# Shaping a minibinder for a TatD hydrolase

The target is the hydrolase TatD from Caldisphaera, possibly one domain of it. The site considered here combines several helices with neighboring loops.

Target sequence: MKFADAHSHINPIKGMGYKISEKFKSNGGWFISYVSASPWDYFDNFNGFESYRKMIEYQIKECKKSNEIGIKTVCIAGFHPEDIDFLIDKIKMSPSSVLNLGLKVIEYESNLCKDGILYGIGEVGRQHYKTMPERVAISQIILEKAFEYAKDYDCMIHMHLENADIDTVKIIDYNVNKANINNKRKIVFHHAKPSMLIEINNLGYSSTVYGIDEVLNFVLYSLPPIFMIESDFPDNPAYKKVVYPWELPTKIAEISKKFNLSEEYLYRVNIDNIKQSYGIEP

Starting minibinder: GPDGPIDLGERIRELIALAIKLIPEYPLDIADYERSVATLKVKDVDDPDDSIEEKLEKQRQRVIQKPWFIAMLLDFIGVAIRVYLER

This is the structural model for those sequences.
């Protein structure tokens, strides 16, 4: 059986970089999606837009190396809603400056997507914790702009959102319909709670679930194969409790034996759903 | 990041309070929550008597000053309230 990781990060400066893909491939991995981190994960100093551009440039090079290894790899870059809080609280930027920066960053990424260098824009979305309302509003403006680019250039979107169950899904559906996006399978609810998965699928969207035992035991036992699986690996040794991409095959194989899952079920989760969402097959 | 579910009602309330702060003549508070939903649903962002062209120009002028941020905020609030009440 071949295994996919629908959402991982990559950091060649502080982490493993493209060597993640070597270890994933040798453990049965066939596909990995690398999504941008934040500039302070890469660099000790922050120089505004230039720090985002440099980080994305490093990531793109790592994605090329990953593809050369022979694992199917896509590269996605965004402007994380949590970046807004960090930029205001730690970097001491004004909210209006953060909005302008975020819009500039996603415009840059949208042009890379139009040119075929990035596969999509992500993460974008809304904070999943309580924060100041102006910060939520900024994240929403950036998210809606990202939907415009997804419409214009047929870019994939990976979303980071609050956990408000069905209401979260319905709010996004309003936003996507307003943007007239045709291919909803390219709009991905990243790290989705299991309670949201059926509604996401019924509305034609894609979802990933976090690859921890608790989540995997529940979704693989309880639900039809309507989701993709991710590690959400930060590729940064500062993070302690992580899921590694190469752990996913072992975890899934164990749970598959436990619940006597069919080869068809696993093929749909690891291959068909990737094809429907990313348009990529082994 | 911090864990736990988000109280969508509280988030909507805080966004309404922000809108009131940014547009002092806007008559929103918690007591107006349900009235503002009815108002947003029936009333366009602009004057309902405006032609399509007049609505577009008013929207453009609002974006040029500070209203682009407010326009997006009001749109989000309207969508979120509608979803919340239809569940």
């Amino acid at each position: 059986m071949k295994f996919a990781d629908a959402h991982s990060h990559i950091n060649p400066i502080k982490g493993m970089g493209y060597k993640i893909s070597e270890k994933f491939k040798s453990n049965g991995g066939w596909f990995i999606s690398y999504v941008s981190a934040s500039p302070w994960d890469y660099f000790d100093n922050f120089n505004g837009f230039e720090s985002y551009r440099k980080m994305i440039e490093y990531q793109i090079k790592e994605c090329k190396k990953s593809n050369e290894i022979g694992i199917k790899t896509v590269c996605i870059a965004g402007f994380h809603p949590e970046d807004i809080d960090f930029l205001i609280d730690k970097i001491k930027m004004s909210p209006s400056s953060v909005l302008n920066l975020g819009l500039k960053v996603i415009e840059y990424e949208s042009n890379l997507c139009k040119d075929g260098i990035l596969y999509g824009i992500g993460e974008v979305g809304r904070q999943h914790y309580k924060t100041m309302p102006e910060r939520v509003a900024i994240s929403q403006i950036i998210l809606e702009k990202a939907f415009e680019y997804a419409k214009d250039y047929d870019c994939m979107i990976h979303m980071h959102l609050e956990n408000a169950d069905i209401d979260t899904v319905k709010i996004i559906d309003y936003n996507v319909n307003k943007a007239n996006i045709n291919n909803k399978r390219k709009i991905v609810f990243h790290h989705a709670k299991p309670s949201m998965l059926i509604e996401i699928n019924n509305l034609g969207y894609s979802s990933t679930v976090y690859g921890i035992d608790e989540v995997l035991n529940f979704v693989l036992y309880s639900l039809p194969p309507i989701f993709m699986i991710e590690s959400d690996f930060p590729d940064n040794p500062a993070y302690k409790k992580v899921v590694y991409p190469w752990e996913l095959p072992t975890k899934i194989a164990e749970i598959s034996k436990k619940f006597n899952l069919s080869e068809e079920y696993l093929y749909r989760v690891n291959i068909d759903n990737i094809k429907q969402s990313y348009g990529i097959e082994p | 990041g911090p864990d736990g579910p988000i109280d969508l009602g509280e988030r909507i309330r805080e966004l309404i309070a922000l809108a009131i702060k940014l547009i002092p003549e806007y008559p929103l508070d918690i007591a107006d929550y349900e009235r503002s939903v009815a108002t947003l649903k029936v009333k366009d962002v602009d004057d309902p008597d405006d032609s399509i062209e007049e609505k577009l120009e008013k929207q453009r002028q609002r974006v040029i000053q500070k209203p682009w941020f407010i326009a997006m905020l009001l749109d989000f609030i309207g969508v979120a309230i509608r979803v919340y009440l239809e569940r």

All structures and outcomes below are a model's predictions, unverified by measurement. The binder has 87 residues, so any higher residue number belongs to the target. Each mutant is built on and compared with the incumbent, the best design so far. Initially that is the starting design, which the model cannot place reliably on the target.

## The binder's loops and helices

Do P2Q, I6R and R11Y give the target a stronger partner? Prediction: no, a weaker one. Two loop residues change and the first helix trades a charge for a ring, but without a dependable pose, contacts cannot explain the result.

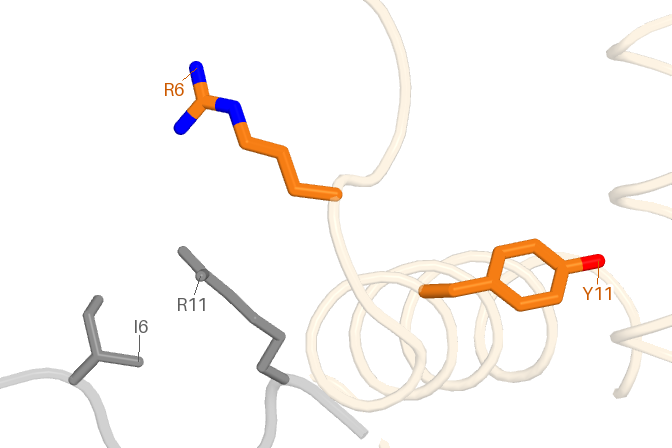
R11Y and I6R are overlaid with no target residue in range; close-ups show old side chains in gray, new ones in orange and target residues in blue. Here and below, any dashes link polar atoms that lie close in one sampled model; some don't hold up in repeat predictions, and the text doesn't count them.

Do R11N, L15V and R87Q compromise recognition of the target? Prediction: yes, recognition is compromised. Two positive charges go and a first-helix leucine shrinks, while the placement stays uncertain.

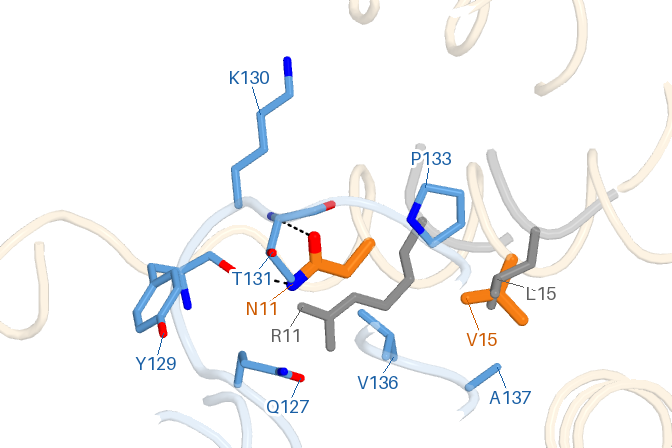
R11N and L15V appear with target residues including Q127, K130, P133 and V136.

Would swapping in P2R, R11Q and P48D improve our hit? Prediction: no, a setback. Two loop prolines become charged and R11 turns neutral, again with no reliable interface to interpret.

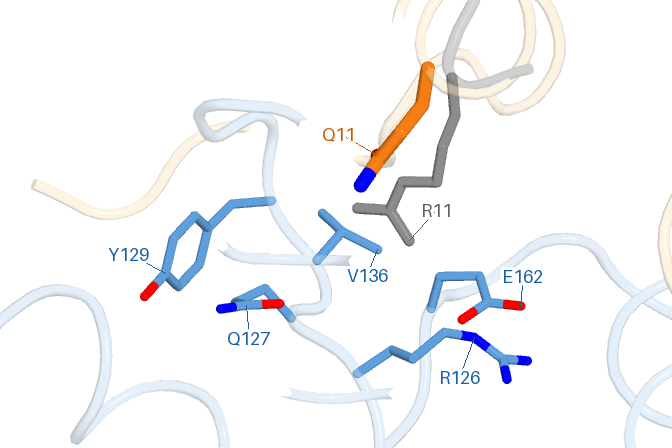
R11Q appears with target R126, Q127, Y129, V136 and E162.

Quick check on E10K, F76W and E86R: gain, loss or wash? Prediction: loss. Reversing a charge in each helix and enlarging a second-helix ring leaves the pose unresolved.

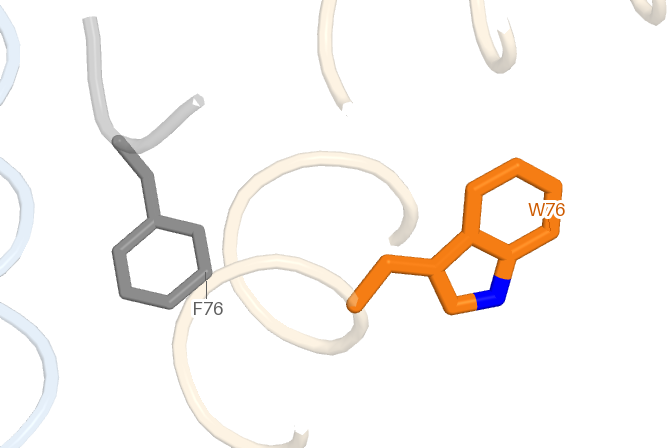
F76W is shown as an overlay, with no target residue near enough to draw.

Are L18M and F76L likely to reinforce the interaction? Prediction: no, they likely undermine it. Both helix positions stay hydrophobic, and no trustworthy contacts reveal the cause.

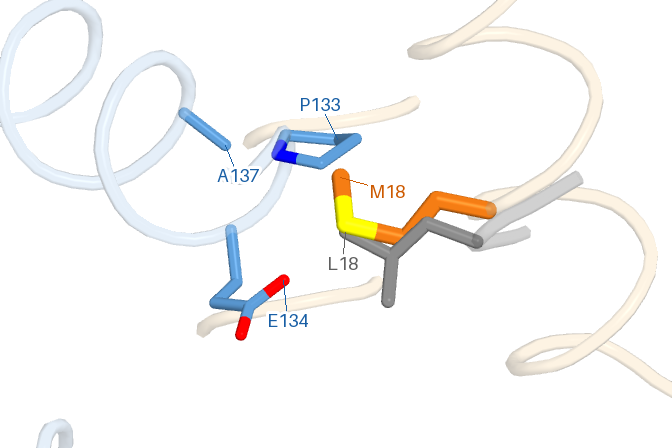
L18M appears with target P133, E134 and A137.

Do K21R, M72S and A80L make a stronger partner? Prediction: yes, a far stronger one. A well-defined pose emerges. On the second helix, S72 rests against target I141 and L80 against I171, while R21 on the first helix only grazes E134. Leucine may cover I171 better than alanine can, and serine may fit where methionine is crowded, but their contributions cannot be separated. This mutant becomes the incumbent.

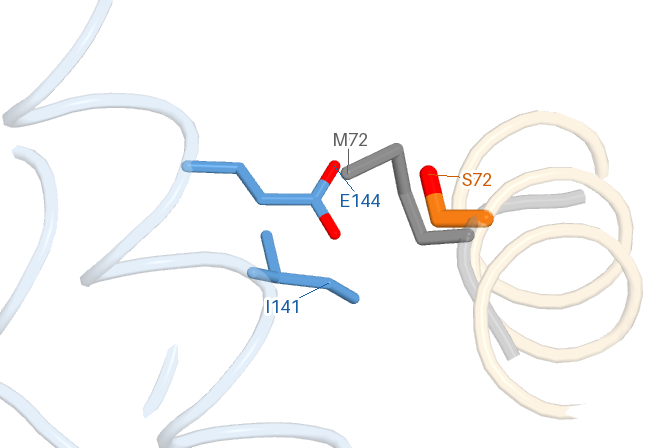
M72S appears with target I141 and E144.

## The second helix and target I141

Do W68Y and V79H compromise recognition? Prediction: yes, severely. In the incumbent, W68 lies against target I141, and V79 against I171 and Y174. The mutant has no dependable pose. A polar histidine plausibly suits that hydrophobic patch poorly, though the tyrosine may also contribute.

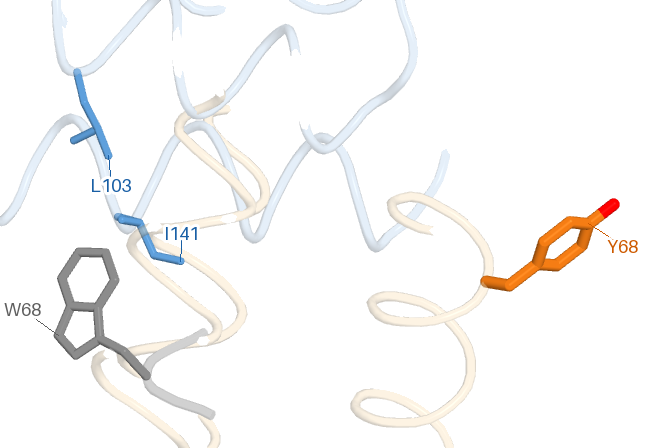
W68Y is overlaid beside target L103 and I141.

Would V45Q, R62Q and F69L improve our hit? Prediction: no, it is a lateral change. The glutamines give up V45's glancing touch on target S97 and R62's contact with S96. Leucine at 69 keeps I141 and exchanges A137 for L99, suggesting that an aliphatic side chain can also serve here. The incumbent stays.

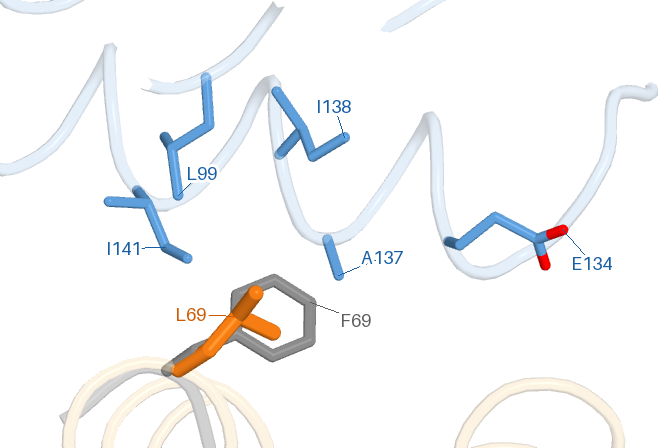
F69L appears with target L99, E134, A137, I138 and I141.

Are E14K, F69Y and E86Q a gain, a loss or a wash? Prediction: a large loss. Lysine at 14 still meets target P133 but forfeits glutamate's salt bridge to K130, and may repel it. Y69 keeps A137 and I141, adding I138 and a hydrogen bond to the E134 backbone. Q86 retains the hydrogen bond to Y174. Elsewhere, R62 leaves S96 and V79 leaves I171. The charge reversal is a natural suspect, although it is not isolated.

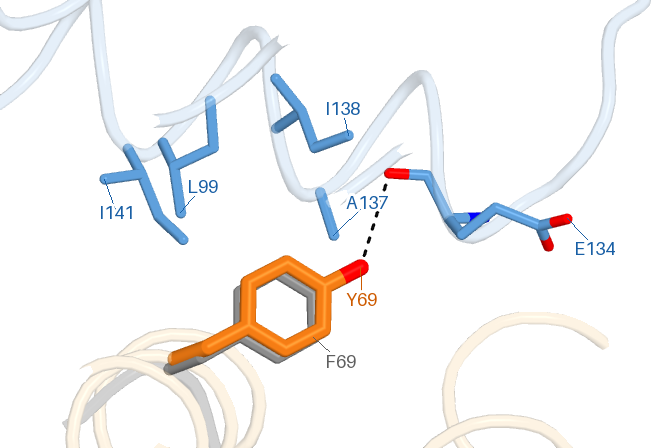
F69Y appears with target L99, E134, A137, I138 and I141.

## Around target P133, I171 and the loops

Is the interaction likely to be reinforced by L18E and L80E? Prediction: no, it is likely badly undermined. L18 sits on target P133 and E134, and L80 on I171; with glutamates, the pose becomes uncertain. Burying charge against nonpolar surface is costly, and E18 would also face the acidic E134.

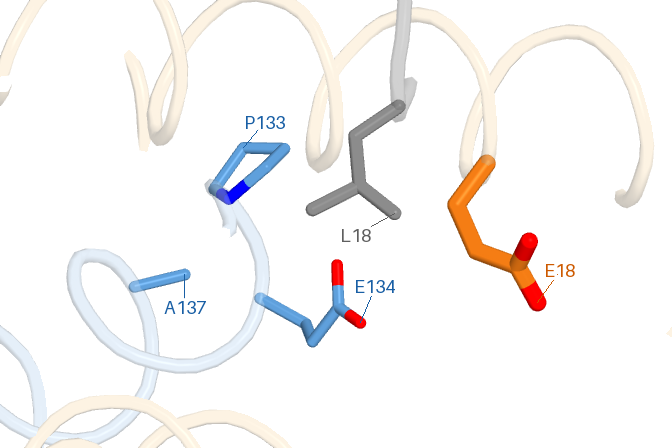
L18E is overlaid beside target P133, E134 and A137.

Do L15V, Q61H and F76S give the target a stronger partner? Prediction: no, a much weaker one. In the incumbent, L15 covers target P133, F76 lies against R126 and Q140, and Q61 just brushes N100. The mutant cannot be placed reliably, perhaps because valine and serine leave gaps. Each earlier mutant altering 15 or 76 also fares worse, always with other changes.

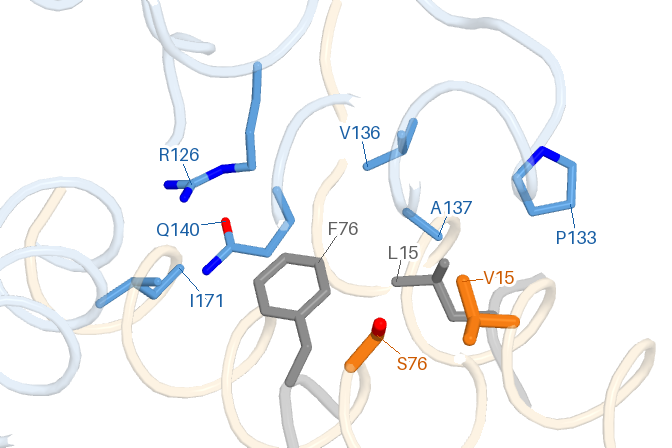
F76S and L15V are overlaid beside target residues including R126, P133 and Q140.

Do D46Y and E86G compromise recognition? Prediction: yes, greatly. Loop residue D46 lightly touches target S97, and E86 hydrogen-bonds to Y174; the mutant has no settled pose. Glycine cannot make that side-chain bond and may loosen the helix end, while tyrosine may be too bulky near S97.

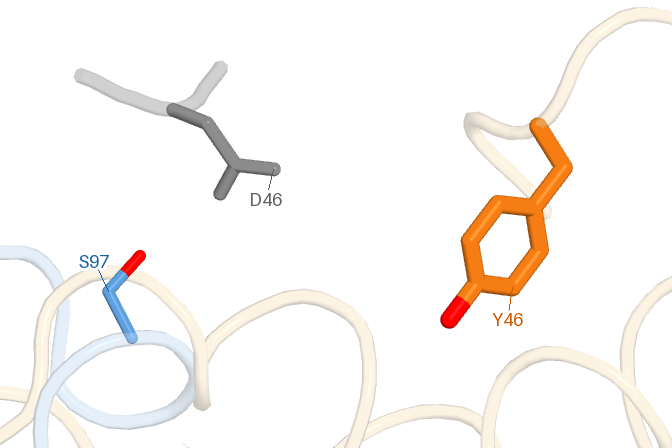
D46Y is overlaid beside target S97.

Would I6V, Q61E and R87I improve our hit? Prediction: no, a major setback. Valine at loop position 6 keeps contact with target H128, Y129 and E162, but the backbone hydrogen bond to N163 disappears. I87 cannot reproduce arginine's salt bridge to D167, and E61 loses the faint contact with N100. The binder shifts, separating R62 from S96 and both V83 and E86 from Y174. Polar links at the two ends may help hold its alignment.

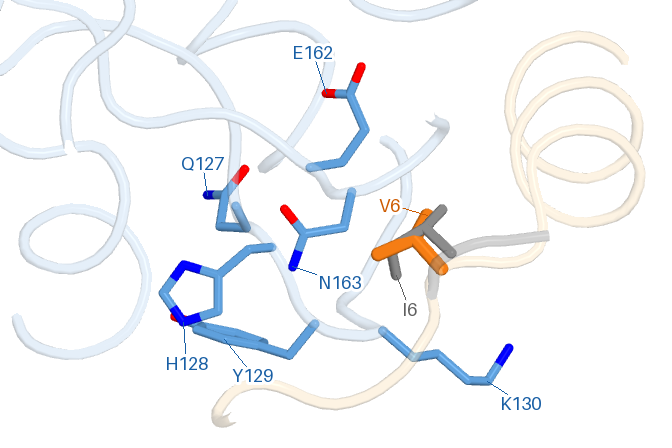
I6V appears with target residues including H128, Y129, E162 and N163.

What about R11K, E14L and L80Y: gain, loss or wash? Prediction: a heavy loss. Although close to the positive target R126, R11 forms a salt bridge with E162, hydrogen-bonds to the Q127 backbone and lies against V136. E14 pairs with K130 and touches P133, and L80 covers I171. The mutant's placement is unreliable. Lysine keeps the charge but lacks arginine's broad hydrogen-bonding group, leucine cannot pair with K130, and tyrosine may crowd I171. Any of these could matter.

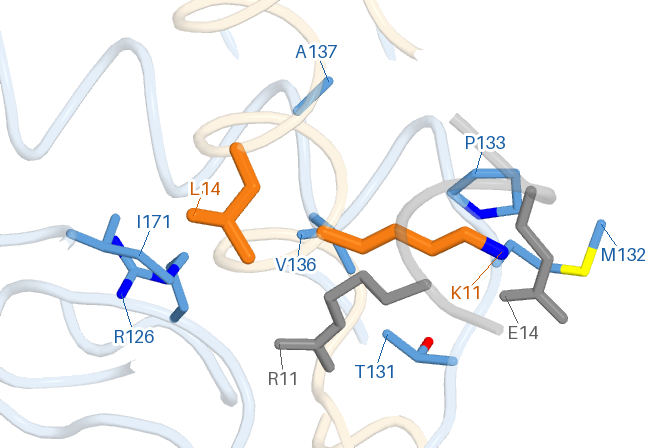
R11K and E14L are overlaid beside target residues including R126, P133 and V136.

## The interface and its surroundings

Are Y26F and W68F likely to reinforce the interaction? Prediction: yes, it is likely reinforced. Position 26 makes no lasting target contact either way, and F68 merely skims I141, where tryptophan sits more closely. The contacts do not explain the gain, but they suggest that close packing from position 68 is dispensable. This mutant becomes the incumbent.

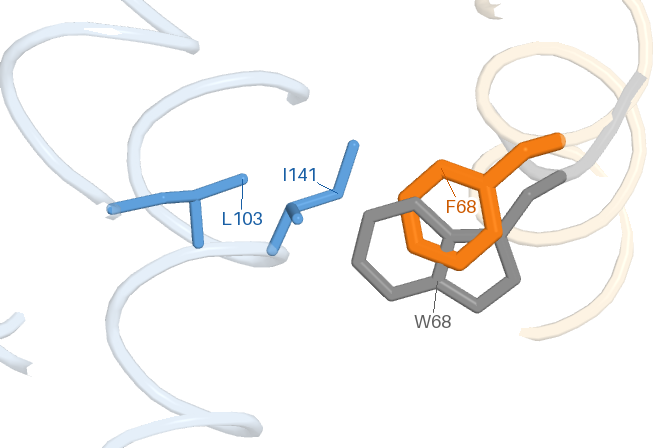
W68F appears with target L103 and I141.

Do P2D, D46S and V79S make a stronger partner? Prediction: no, a weaker one. D2 meets target H128 more fully than proline does, R11 gains a hydrogen bond to the Q127 backbone, and F76 reaches V136. However, S46 loses the hydrogen bonds that D46 now makes to S94 and S97, and S79 keeps Y174 but loses I171. R62 also leaves S96, and V83 and E86 leave Y174. As with histidine, a polar residue at 79 seems a poor substitute for valine, though neither is tested alone.

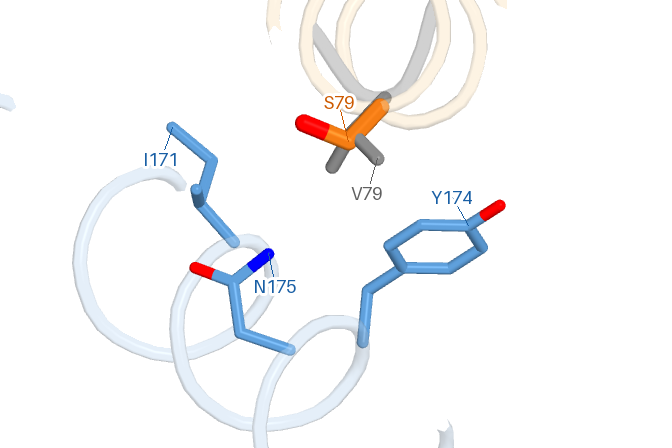
V79S appears with target I171, Y174 and N175.

Do P24L, A38K and L40G compromise recognition? Prediction: no, recognition improves. None of these positions holds a target contact before or after, and I6 even loses touch with Y129. The benefit may come from the binder's own fold, since leucine suits a helix better than proline and glycine frees a loop. This mutant becomes the incumbent.

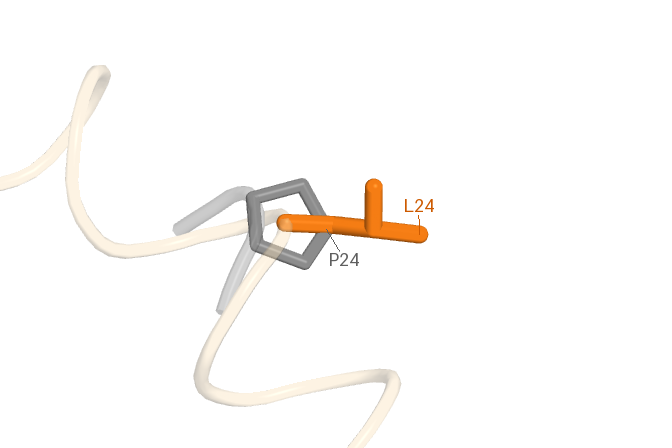
P24L is shown with no target residue near enough to draw.

## What this target wants

The best design carries K21R, P24L, Y26F, A38K, L40G, W68F, M72S and A80L. It is predicted to be far better than the start, with a well-defined interface.

Final sequence: GPDGPIDLGERIRELIALAIRLILEFPLDIADYERSVKTGKVKDVDDPDDSIEEKLEKQRQRVIQKPFFIASLLDFIGVLIRVYLER

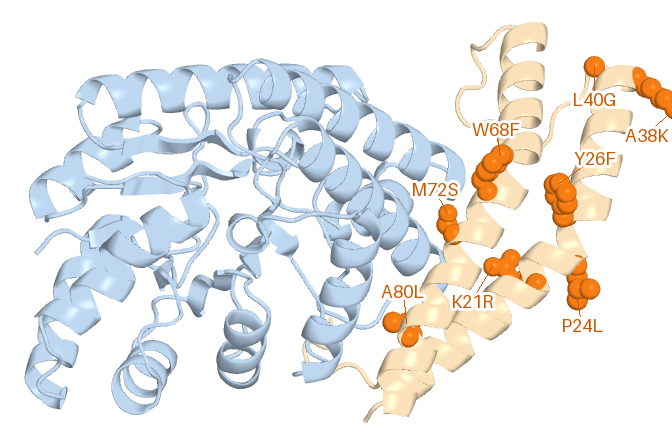
The final complex shows the target in pale blue, the binder in pale orange and side chains that differ from the start as orange spheres.

The predictions favor two helices presenting a largely nonpolar face. On the first, L15 and L18 cover target P133. On the second, F69 fills the patch around L99, A137, I138 and I141, where leucine also seems tolerated. A small S72 sits by I141, and F76 lies against R126 and Q140. V79, L80 and V83 supply aliphatic side chains for I171, with V79 and V83 also meeting Y174.

Around this face, the models favor complementary polar groups: binder E10 and E14 for target K130, R11 for E162, D75 for K178 and R87 for D167. D46 hydrogen-bonds to S94 and S97, E86 to Y174, and the I6 backbone to N163.

The predictions argue against polar or charged residues at 18, 79 and 80, shrinking 15 or 76, and removing the charges at 11, 14 and 87. Because every mutant combines replacements, these remain inferences. Positions away from the target also deserve attention, as changes there can improve the predicted outcome without adding contacts.